Biochemist: A phenylalanine on a loop beside one of the target's strands marks this site. The target is a Flavobacteriaceae protein annotated as nicotinate-nucleotide adenylyltransferase, and the binder is a 72-residue minibinder.

Target: MRTLLILGVTAFICSFTTAQQLYRAPSTVDLKLITVRPLNISYVHSVVDERMPEAVTKLENKAARYNITENPIYDGNFEAYEVIFSQNNGTIIATYDQHGKIIQTSERFKNITLPAFIRNKIHSENPGWTIHSDLYLVSYFGNKEVKKVCKIQIRKDGMRKNLKIEI

Starting binder: MDDEAIEEYLELMIELLEDGAPVYGTEEYVDEDDGVRIYIFAFRGPVSYEDIEERLELLFELDDEEDFEDEE

In silico complex, binder last:
Amino acid sequence: MRTLLILGVTAFICSFTTAQQLYRAPSTVDLKLITVRPLNISYVHSVVDERMPEAVTKLENKAARYNITENPIYDGNFEAYEVIFSQNNGTIIATYDQHGKIIQTSERFKNITLPAFIRNKIHSENPGWTIHSDLYLVSYFGNKEVKKVCKIQIRKDGMRKNLKIEI
Amino acid sequence: MDDEAIEEYLELMIELLEDGAPVYGTEEYVDEDDGVRIYIFAFRGPVSYEDIEERLELLFELDDEEDFEDEE
């Protein structure tokens, strides 16, 4: 009688557990990236902030996925393409090179749902004030650091303050 | 940006085309899958990052945004 058969059965049970873990972790992350063009992964990495509301991140991912080479205006002889994406209170102006790589963006999002870390900072530093409006600005250049700024207006008893928070 | 600011920017870009600037061709449409409005401009001549930045600042001046005043 071979002791190896008993050890083999135990090893198979452990192998099933390990295989199940591999199926879950890599697939989830990879599925999110399938919709992003390979040229613009650097833009997504620099610009997309998951703490921001869906209205922001969806439009940013739209710009990252956009394929200028499939647009009827596309002609390989043009040096650059400027594309404006607009939805609700959000605007992204993206400049693409002739290969469809984003070389810069300028982004403006009016009156977004501010993420909790920003709301908590404002309320702790300005007790009794309420958030009236906001403007989320992003500036991306492929050869420079991204800049992300929230401008916020707060109000109390007819008074107003304008705040600026760099992210 | 609202539709009014975008239409003013389109008018500026058309005037630049008529004056022989390196802007070529425009297209506007709405993506039916998500409702995003898309405007596209193509450039024939040399493109400078500084020139792109100046044009974007003109667009943002046309977008009447401002209850928010920048601190100096």

How do they meet?

Structural biologist: The binder's second strand pairs with the target's strand from Glu79 to Ser86, next to that phenylalanine, Phe78, while its helices lie against the target's sheet. All structures and binding effects here are computed by a model, not measured in a laboratory. Each trial alters the template, meaning the best binder so far. Substitutions are always in the binder, and the residues they contact belong to the target.

Biochemist: What does Val36Phe/Tyr39His do?

Structural biologist: It comes out ahead in the prediction and becomes the template. On the second strand, Phe36 keeps valine's contacts with Leu59, Lys62 and Gln87, trading Phe85 for Lys58. Its ring may suit the long hydrocarbon stems of those lysines. His39 keeps the backbone hydrogen bond to Ile84 but stops packing against it. The binder also shifts, and its Asp3 gains a salt bridge to Arg108. Neither substitution can be credited alone.

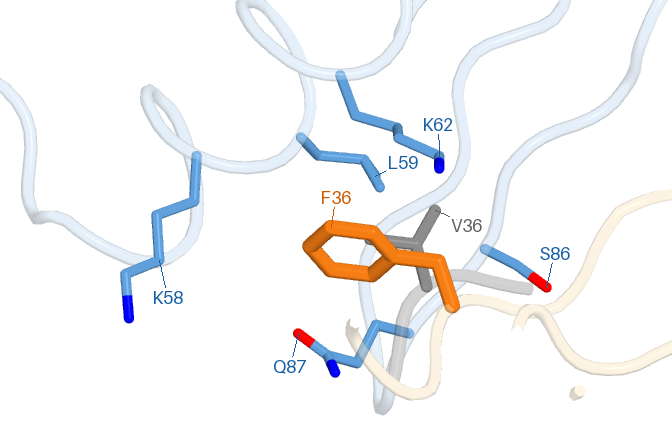
Val36Phe near target Lys58, Leu59, Lys62 and Gln87, with the old binder laid onto the new pose, the old side chain gray, the new one orange and target residues blue. Dashes in these pictures mark polar contacts in a single prediction; the discussion ignores those that don't recur across predictions.

Biochemist: And Asp3Leu/Glu53Leu?

Structural biologist: That is predicted to be severely damaging. In the template, Asp3 pairs with Arg108, while Glu53, on the second helix, pairs with Lys144 and rests against Phe141. Leucine can form neither salt bridge, which may matter, but the model finds no reliable placement for this variant.

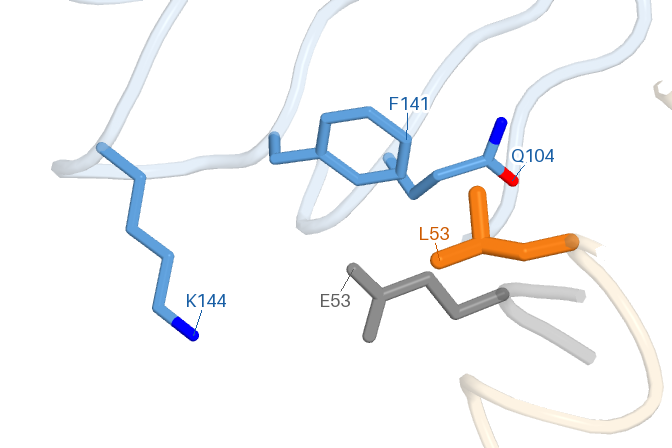
Glu53Leu with target Gln104, Phe141 and Lys144.

Biochemist: How does Leu10Asp/Phe41Leu fare?

Structural biologist: It comes out behind in the prediction. Leu10, on the first helix, and Phe41, on the second strand, both pack against Ile84. Asp10 loses touch with the target, while Leu41 keeps its backbone bond to Glu82 and now packs there. The pose shifts, and poorer hydrophobic cover for Ile84 is a plausible cost.

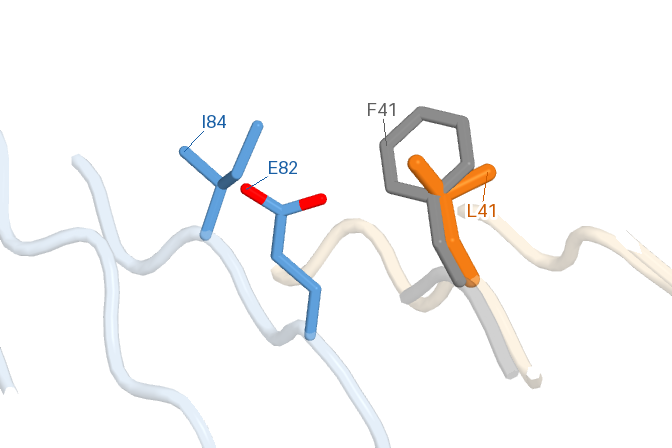
Phe41Leu with target Glu82 and Ile84.

Biochemist: What about Asp67Glu/Asp70Ser, in the tail?

Structural biologist: The pair is predicted to be damaging. Asp67 has no stable partner, whereas the longer Glu67 forms salt bridges with Arg108 and Lys110. Ser70 loses a glancing contact with Arg160. Elsewhere, binder Glu57 loses its bridge to Lys147, so new charge pairs need not bring a net gain.

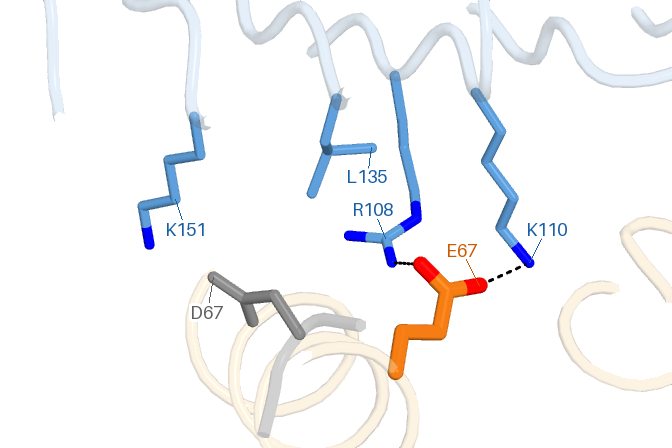
Asp67Glu with target Arg108, Lys110, Leu135 and Lys151.

Biochemist: Where does Leu10Pro/Glu53Lys land?

Structural biologist: Far behind in the prediction. Position 10 leaves Ile84, position 53 leaves Phe141 and Lys144, and the binder moves. Proline probably disturbs the first helix, while lysine brings a positive charge toward the target's own Lys144.

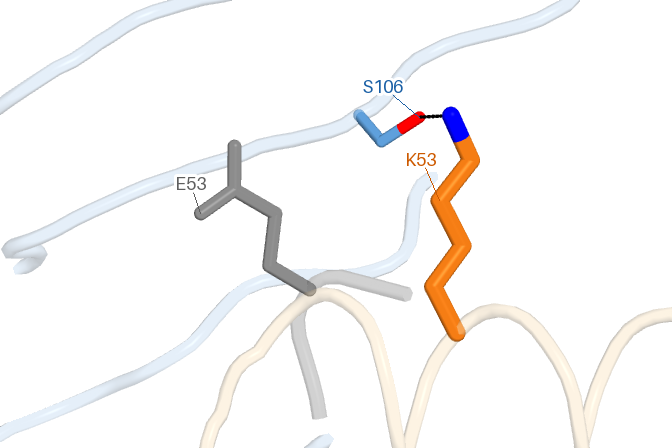
Glu53Lys near target Ser106, with the old binder laid onto the new pose.

Biochemist: What happens with Tyr9Arg/Glu71Tyr?

Structural biologist: It is predicted to be highly damaging, and no dependable complex emerges. Tyr9, on the first helix, hydrogen-bonds to Glu82 and packs against it and Ile93. Arginine could pair with the acid but might replace the ring's packing poorly. The binder's Glu71, in the tail, has no lasting contact to lose.

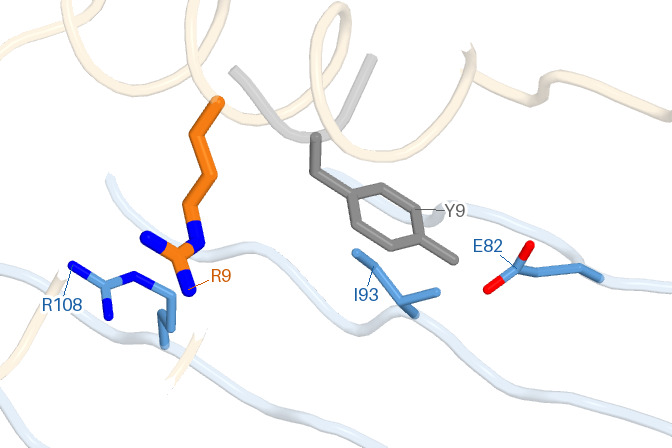
Tyr9Arg with target Glu82, Ile93 and Arg108, the variant laid onto the earlier design's pose.

Biochemist: And Asp3Glu/Val23Met?

Structural biologist: The prediction puts it behind. Despite keeping the charge, Glu3 loses the Arg108 bridge and the contact with Lys110 as the pose shifts, so side-chain length may matter. Loop position 23 has no steady partner as either valine or methionine.

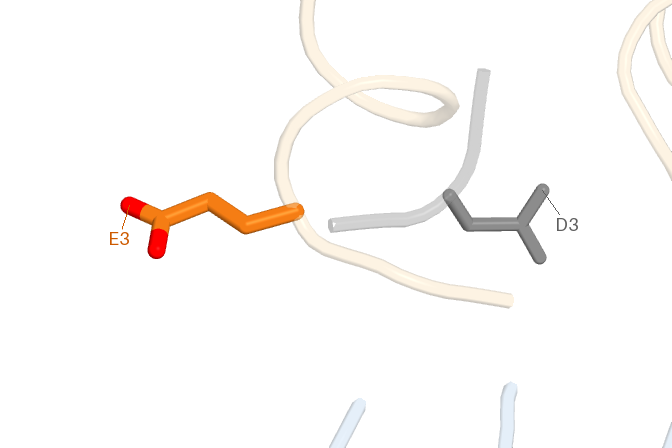
Asp3Glu, with the old binder laid onto the new pose and no target residue near enough to draw.

Biochemist: What of Arg37Tyr/Ala42Asn?

Structural biologist: That comes out far behind in the prediction, with no trustworthy pose. Both sit on the pairing strand. Arg37 bonds to Ser86 through its backbone, which tyrosine could also do. Ala42 nestles among Ile73, Phe78 and Tyr81, where a larger, polar asparagine may fit badly.

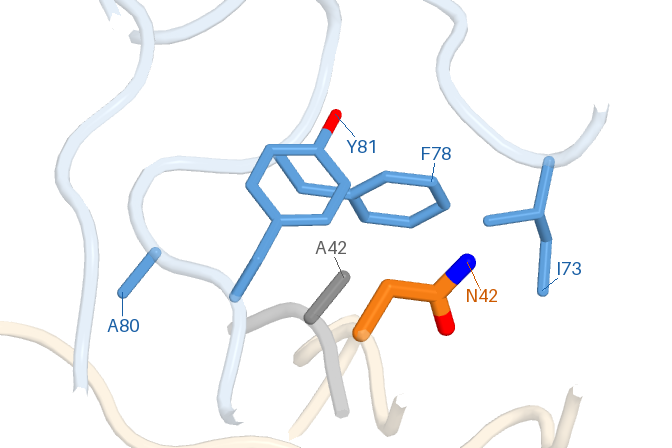
Ala42Asn with target Ile73, Phe78, Ala80 and Tyr81.

Biochemist: How about Ile6Gln/Glu53Phe?

Structural biologist: It is predicted to be damaging. Ile6, on the first helix, packs against Thr91 and Arg108, whereas Gln6 only brushes the stretch from Ser86 to Thr91. Phe53 exchanges Phe141 and Lys144 for Gln104, Thr105 and Ser106, but its ring cannot hydrogen-bond to these polar side chains. The shifted binder also loses Tyr9's bond to Glu82.

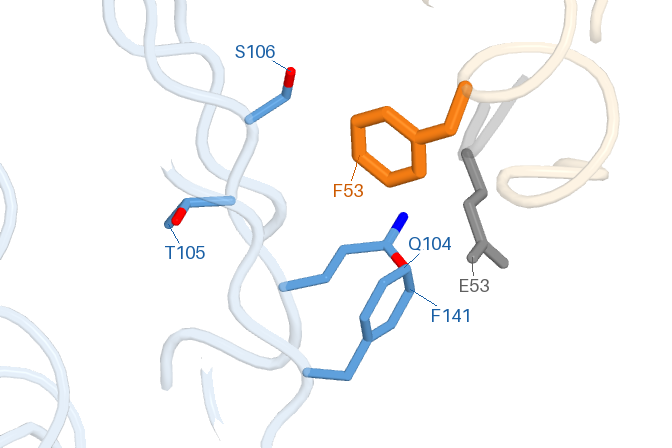
Ile6Gln/Glu53Phe at position 53, with target Gln104, Thr105, Ser106 and Phe141 and the old binder laid onto the new pose.

Biochemist: What does Asp3Glu/Tyr29Trp give?

Structural biologist: A variant that comes out behind in the prediction. The pose moves, and Glu3 again misses Arg108. On the first strand, Tyr29 hydrogen-bonds to Tyr66 and Asn71, while tryptophan, lacking the hydroxyl, merely packs against Asn71 and Pro72. Either loss could contribute.

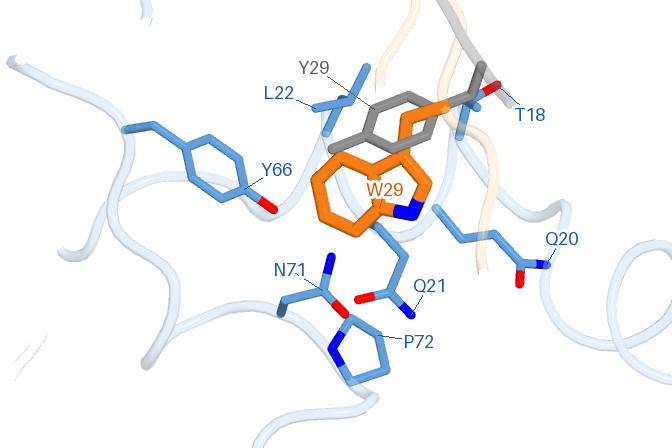
Tyr29Trp with target residues including Tyr66, Asn71 and Pro72.

Biochemist: And Glu27Arg/Glu53Pro?

Structural biologist: This is predicted to be damaging. Position 27, on the first strand, has no stable contact before or after. Pro53 gives up Phe141 and Lys144 and may distort the second helix, since proline has no backbone amide hydrogen to donate. The binder shifts as well.

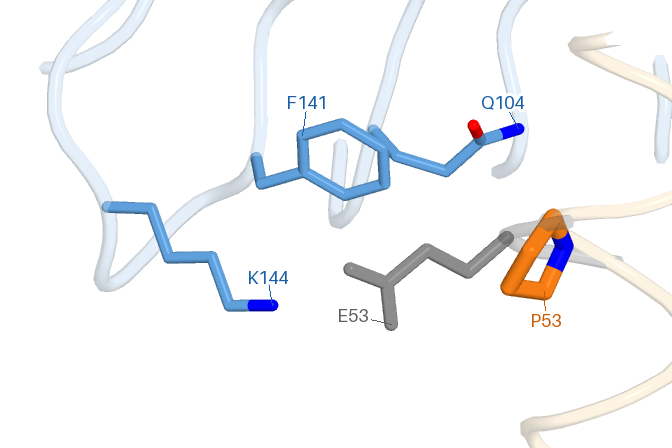
Glu53Pro with target Gln104, Phe141 and Lys144.

Biochemist: How does Asp3Asn/Glu28Arg compare?

Structural biologist: It falls behind the template in the prediction. Asparagine has aspartate's size without its charge, and the Arg108 bridge disappears as the binder moves. On the first strand, Arg28 loses glutamate's faint contact with Ser86. Together with the glutamate variants, this suggests position 3 needs both charge and short reach, though no trial changes it alone.

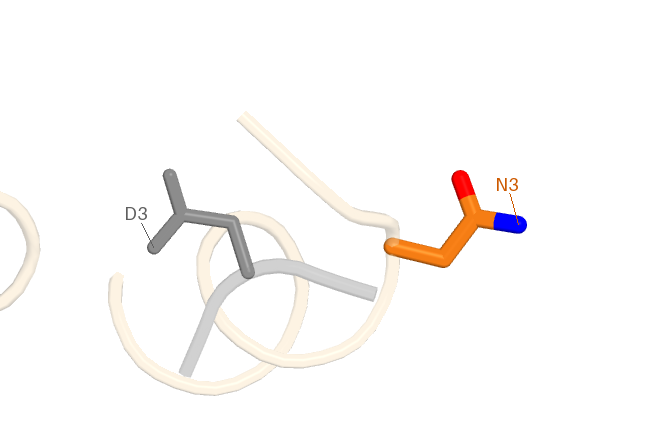
Asp3Asn, with the old binder laid onto the new pose and no target residue within drawing range.

Biochemist: What about Arg37Glu/Glu53Lys?

Structural biologist: It is predicted to be severely damaging, and the model cannot place the binder with confidence. Lys53 again replaces a partner of Lys144 with a like charge. Arg37's bond to Ser86 uses only backbone, so the contacts do not reveal what glutamate does there.

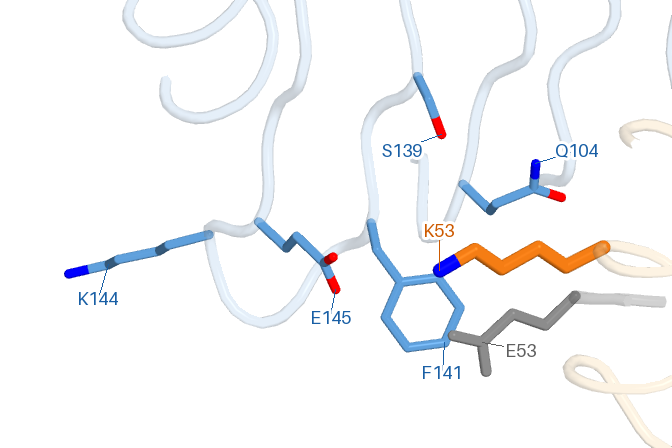
Glu53Lys with target Gln104, Ser139, Phe141, Lys144 and Glu145.

Biochemist: And Ile14Val/Ile38Trp?

Structural biologist: That comes out behind in the prediction. Position 14, on the first helix, stays clear of the target. On the pairing strand, Trp38 keeps isoleucine's contacts with Tyr66 and Phe85 and adds Val83. Its bulk may displace the binder, whose Asp3 loses Arg108 and whose Ile6 loses Thr91.

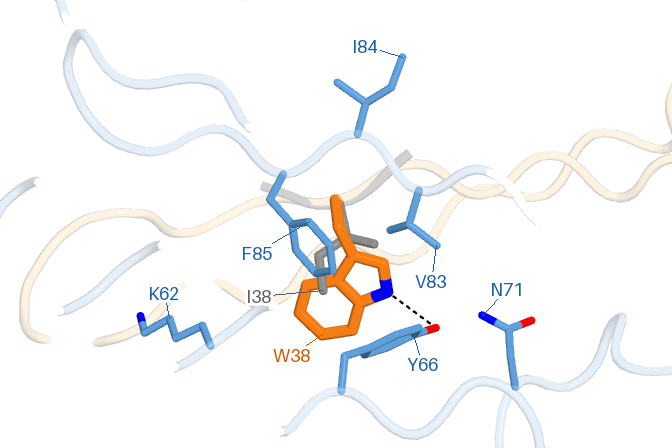
Ile38Trp with target residues including Tyr66, Val83 and Phe85.

Biochemist: What follows from Ile40Leu/Glu71Gly?

Structural biologist: The pair is predicted to be highly damaging. Leu40 touches the same Asn71, Ile73, Tyr81 and Val83 as isoleucine, and the binder's position 71 remains unengaged. Its Asp3 and Glu57 lose their salt bridges, and isoleucine generally favors strands more than leucine does, but the contacts do not explain so large a drop.

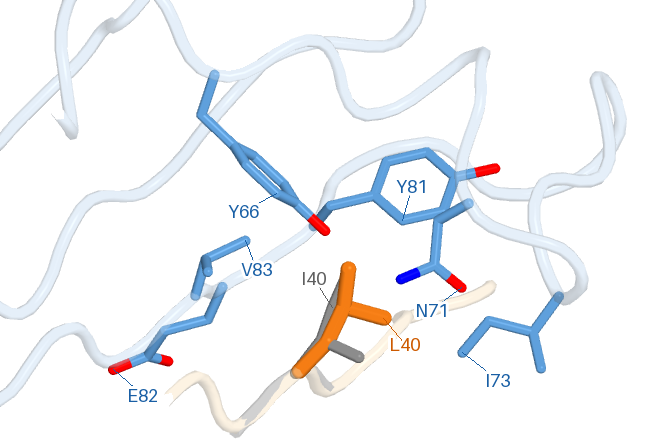
Ile40Leu with target residues including Asn71, Ile73, Tyr81 and Val83.

Biochemist: How does Asp2Asn/Glu53His fare?

Structural biologist: It is predicted to be advantageous and becomes the template. Near the N-terminus, Asp2 only grazes Asn89 and Lys110, while Asn2 hydrogen-bonds to the former and, through backbone, to the latter. His53 gives up the Lys144 bridge, keeps Phe141, and packs against and hydrogen-bonds to Gln104. So that bridge is dispensable. Hydrogen bonding without a fixed positive charge may set histidine apart from leucine, phenylalanine, proline and lysine, although Asn2 could share the credit.

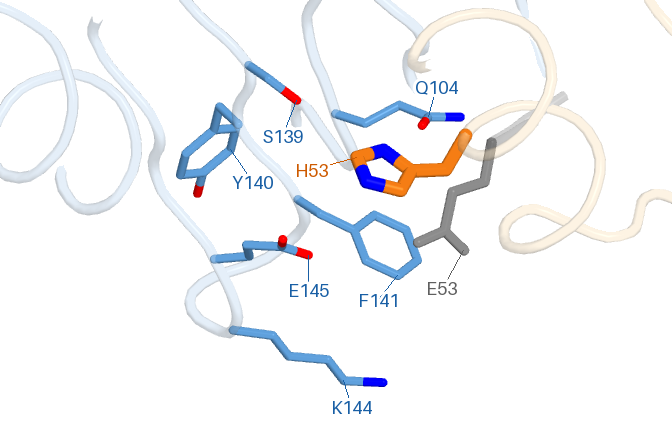
Glu53His with target residues including Gln104, Ser139, Phe141 and Lys144.

Biochemist: And Asp3Phe/Phe41Pro?

Structural biologist: It comes out far behind in the prediction, without a credible pose. Phenylalanine cannot make Asp3's salt bridge to Arg108. Proline cannot donate a backbone hydrogen bond, so it probably disrupts the strand pairing between Phe41 and target Glu82.

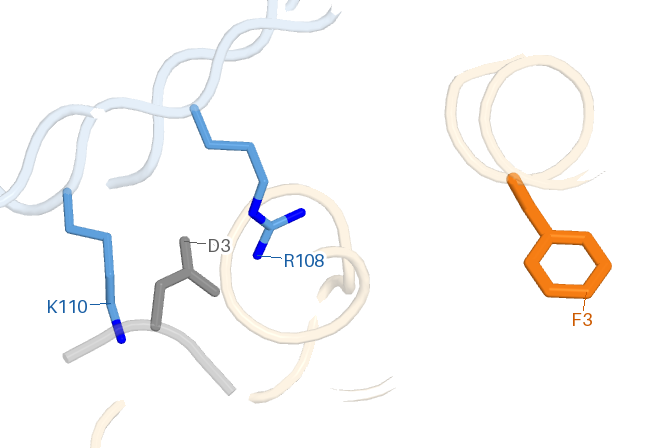
Asp3Phe with target Arg108 and Lys110, the variant laid onto the earlier design's pose.

Biochemist: What does Tyr24Ala/Gly25Ala do?

Structural biologist: It comes out ahead in the prediction and is carried forward. On the first strand, Ala24 still packs against Phe78, so the tyrosine ring appears unnecessary. Gly25 has no steady contact, but alanine's methyl reaches Ile73 and Phe78, plausibly a snug hydrophobic fit. Elsewhere, binder Glu27 gains a hydrogen bond to Asn71 and His53 one to Ser139, while Asn2 loses its bond to Lys110.

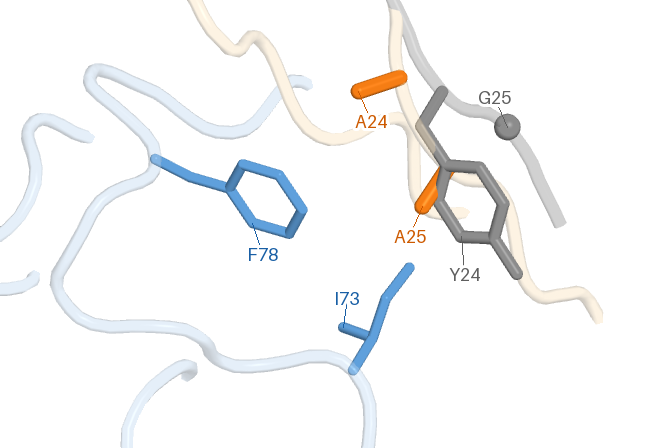
Tyr24Ala/Gly25Ala with target Ile73 and Phe78.

Biochemist: Which design is best overall?

Structural biologist: This one, carrying Asp2Asn/Tyr24Ala/Gly25Ala/Val36Phe/Tyr39His/Glu53His. It comes out far ahead of the start in the prediction, with a confidently modelled interface.

Final binder: MNDEAIEEYLELMIELLEDGAPVAATEEYVDEDDGFRIHIFAFRGPVSYEDIHERLELLFELDDEEDFEDEE

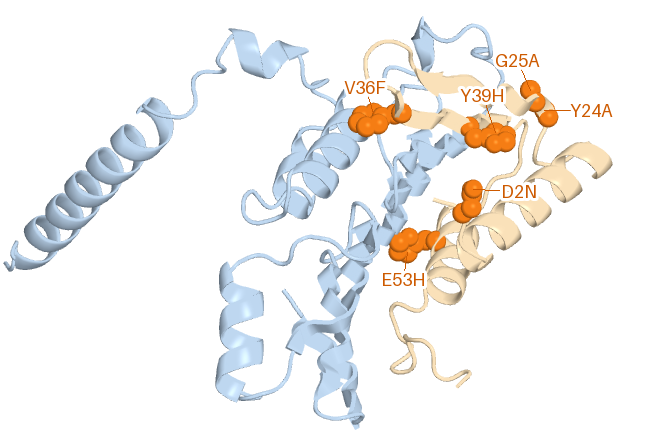
The whole final complex, with the target pale blue, the binder pale orange and side chains that differ from the start as orange spheres.

Biochemist: So what does this target want from a binder?

Structural biologist: The predictions favor an unbroken strand, binder positions 37 to 43, paired with target Glu79 to Ser86. Along it they favor Phe36 against the helix bearing Lys58 and Lys62, isoleucines at 38 and 40, and small alanines at 24, 25 and 42 around target Phe78. On the binder's first helix, they favor hydrophobic Ile6 and Leu10 against Thr91 and Ile84. Polar contacts appear to need a precise fit: a short acid at 3 for Arg108, tyrosines at 9 and 29 for Glu82 and Tyr66, and histidine at 53 for Gln104, Ser139 and Phe141.

Since substitutions come in pairs, each preference is an inference. The predictions argue against proline in the helices or pairing strand, lysine or purely hydrophobic residues at 53, replacing Asp3, and extra bulk at 38 or 42.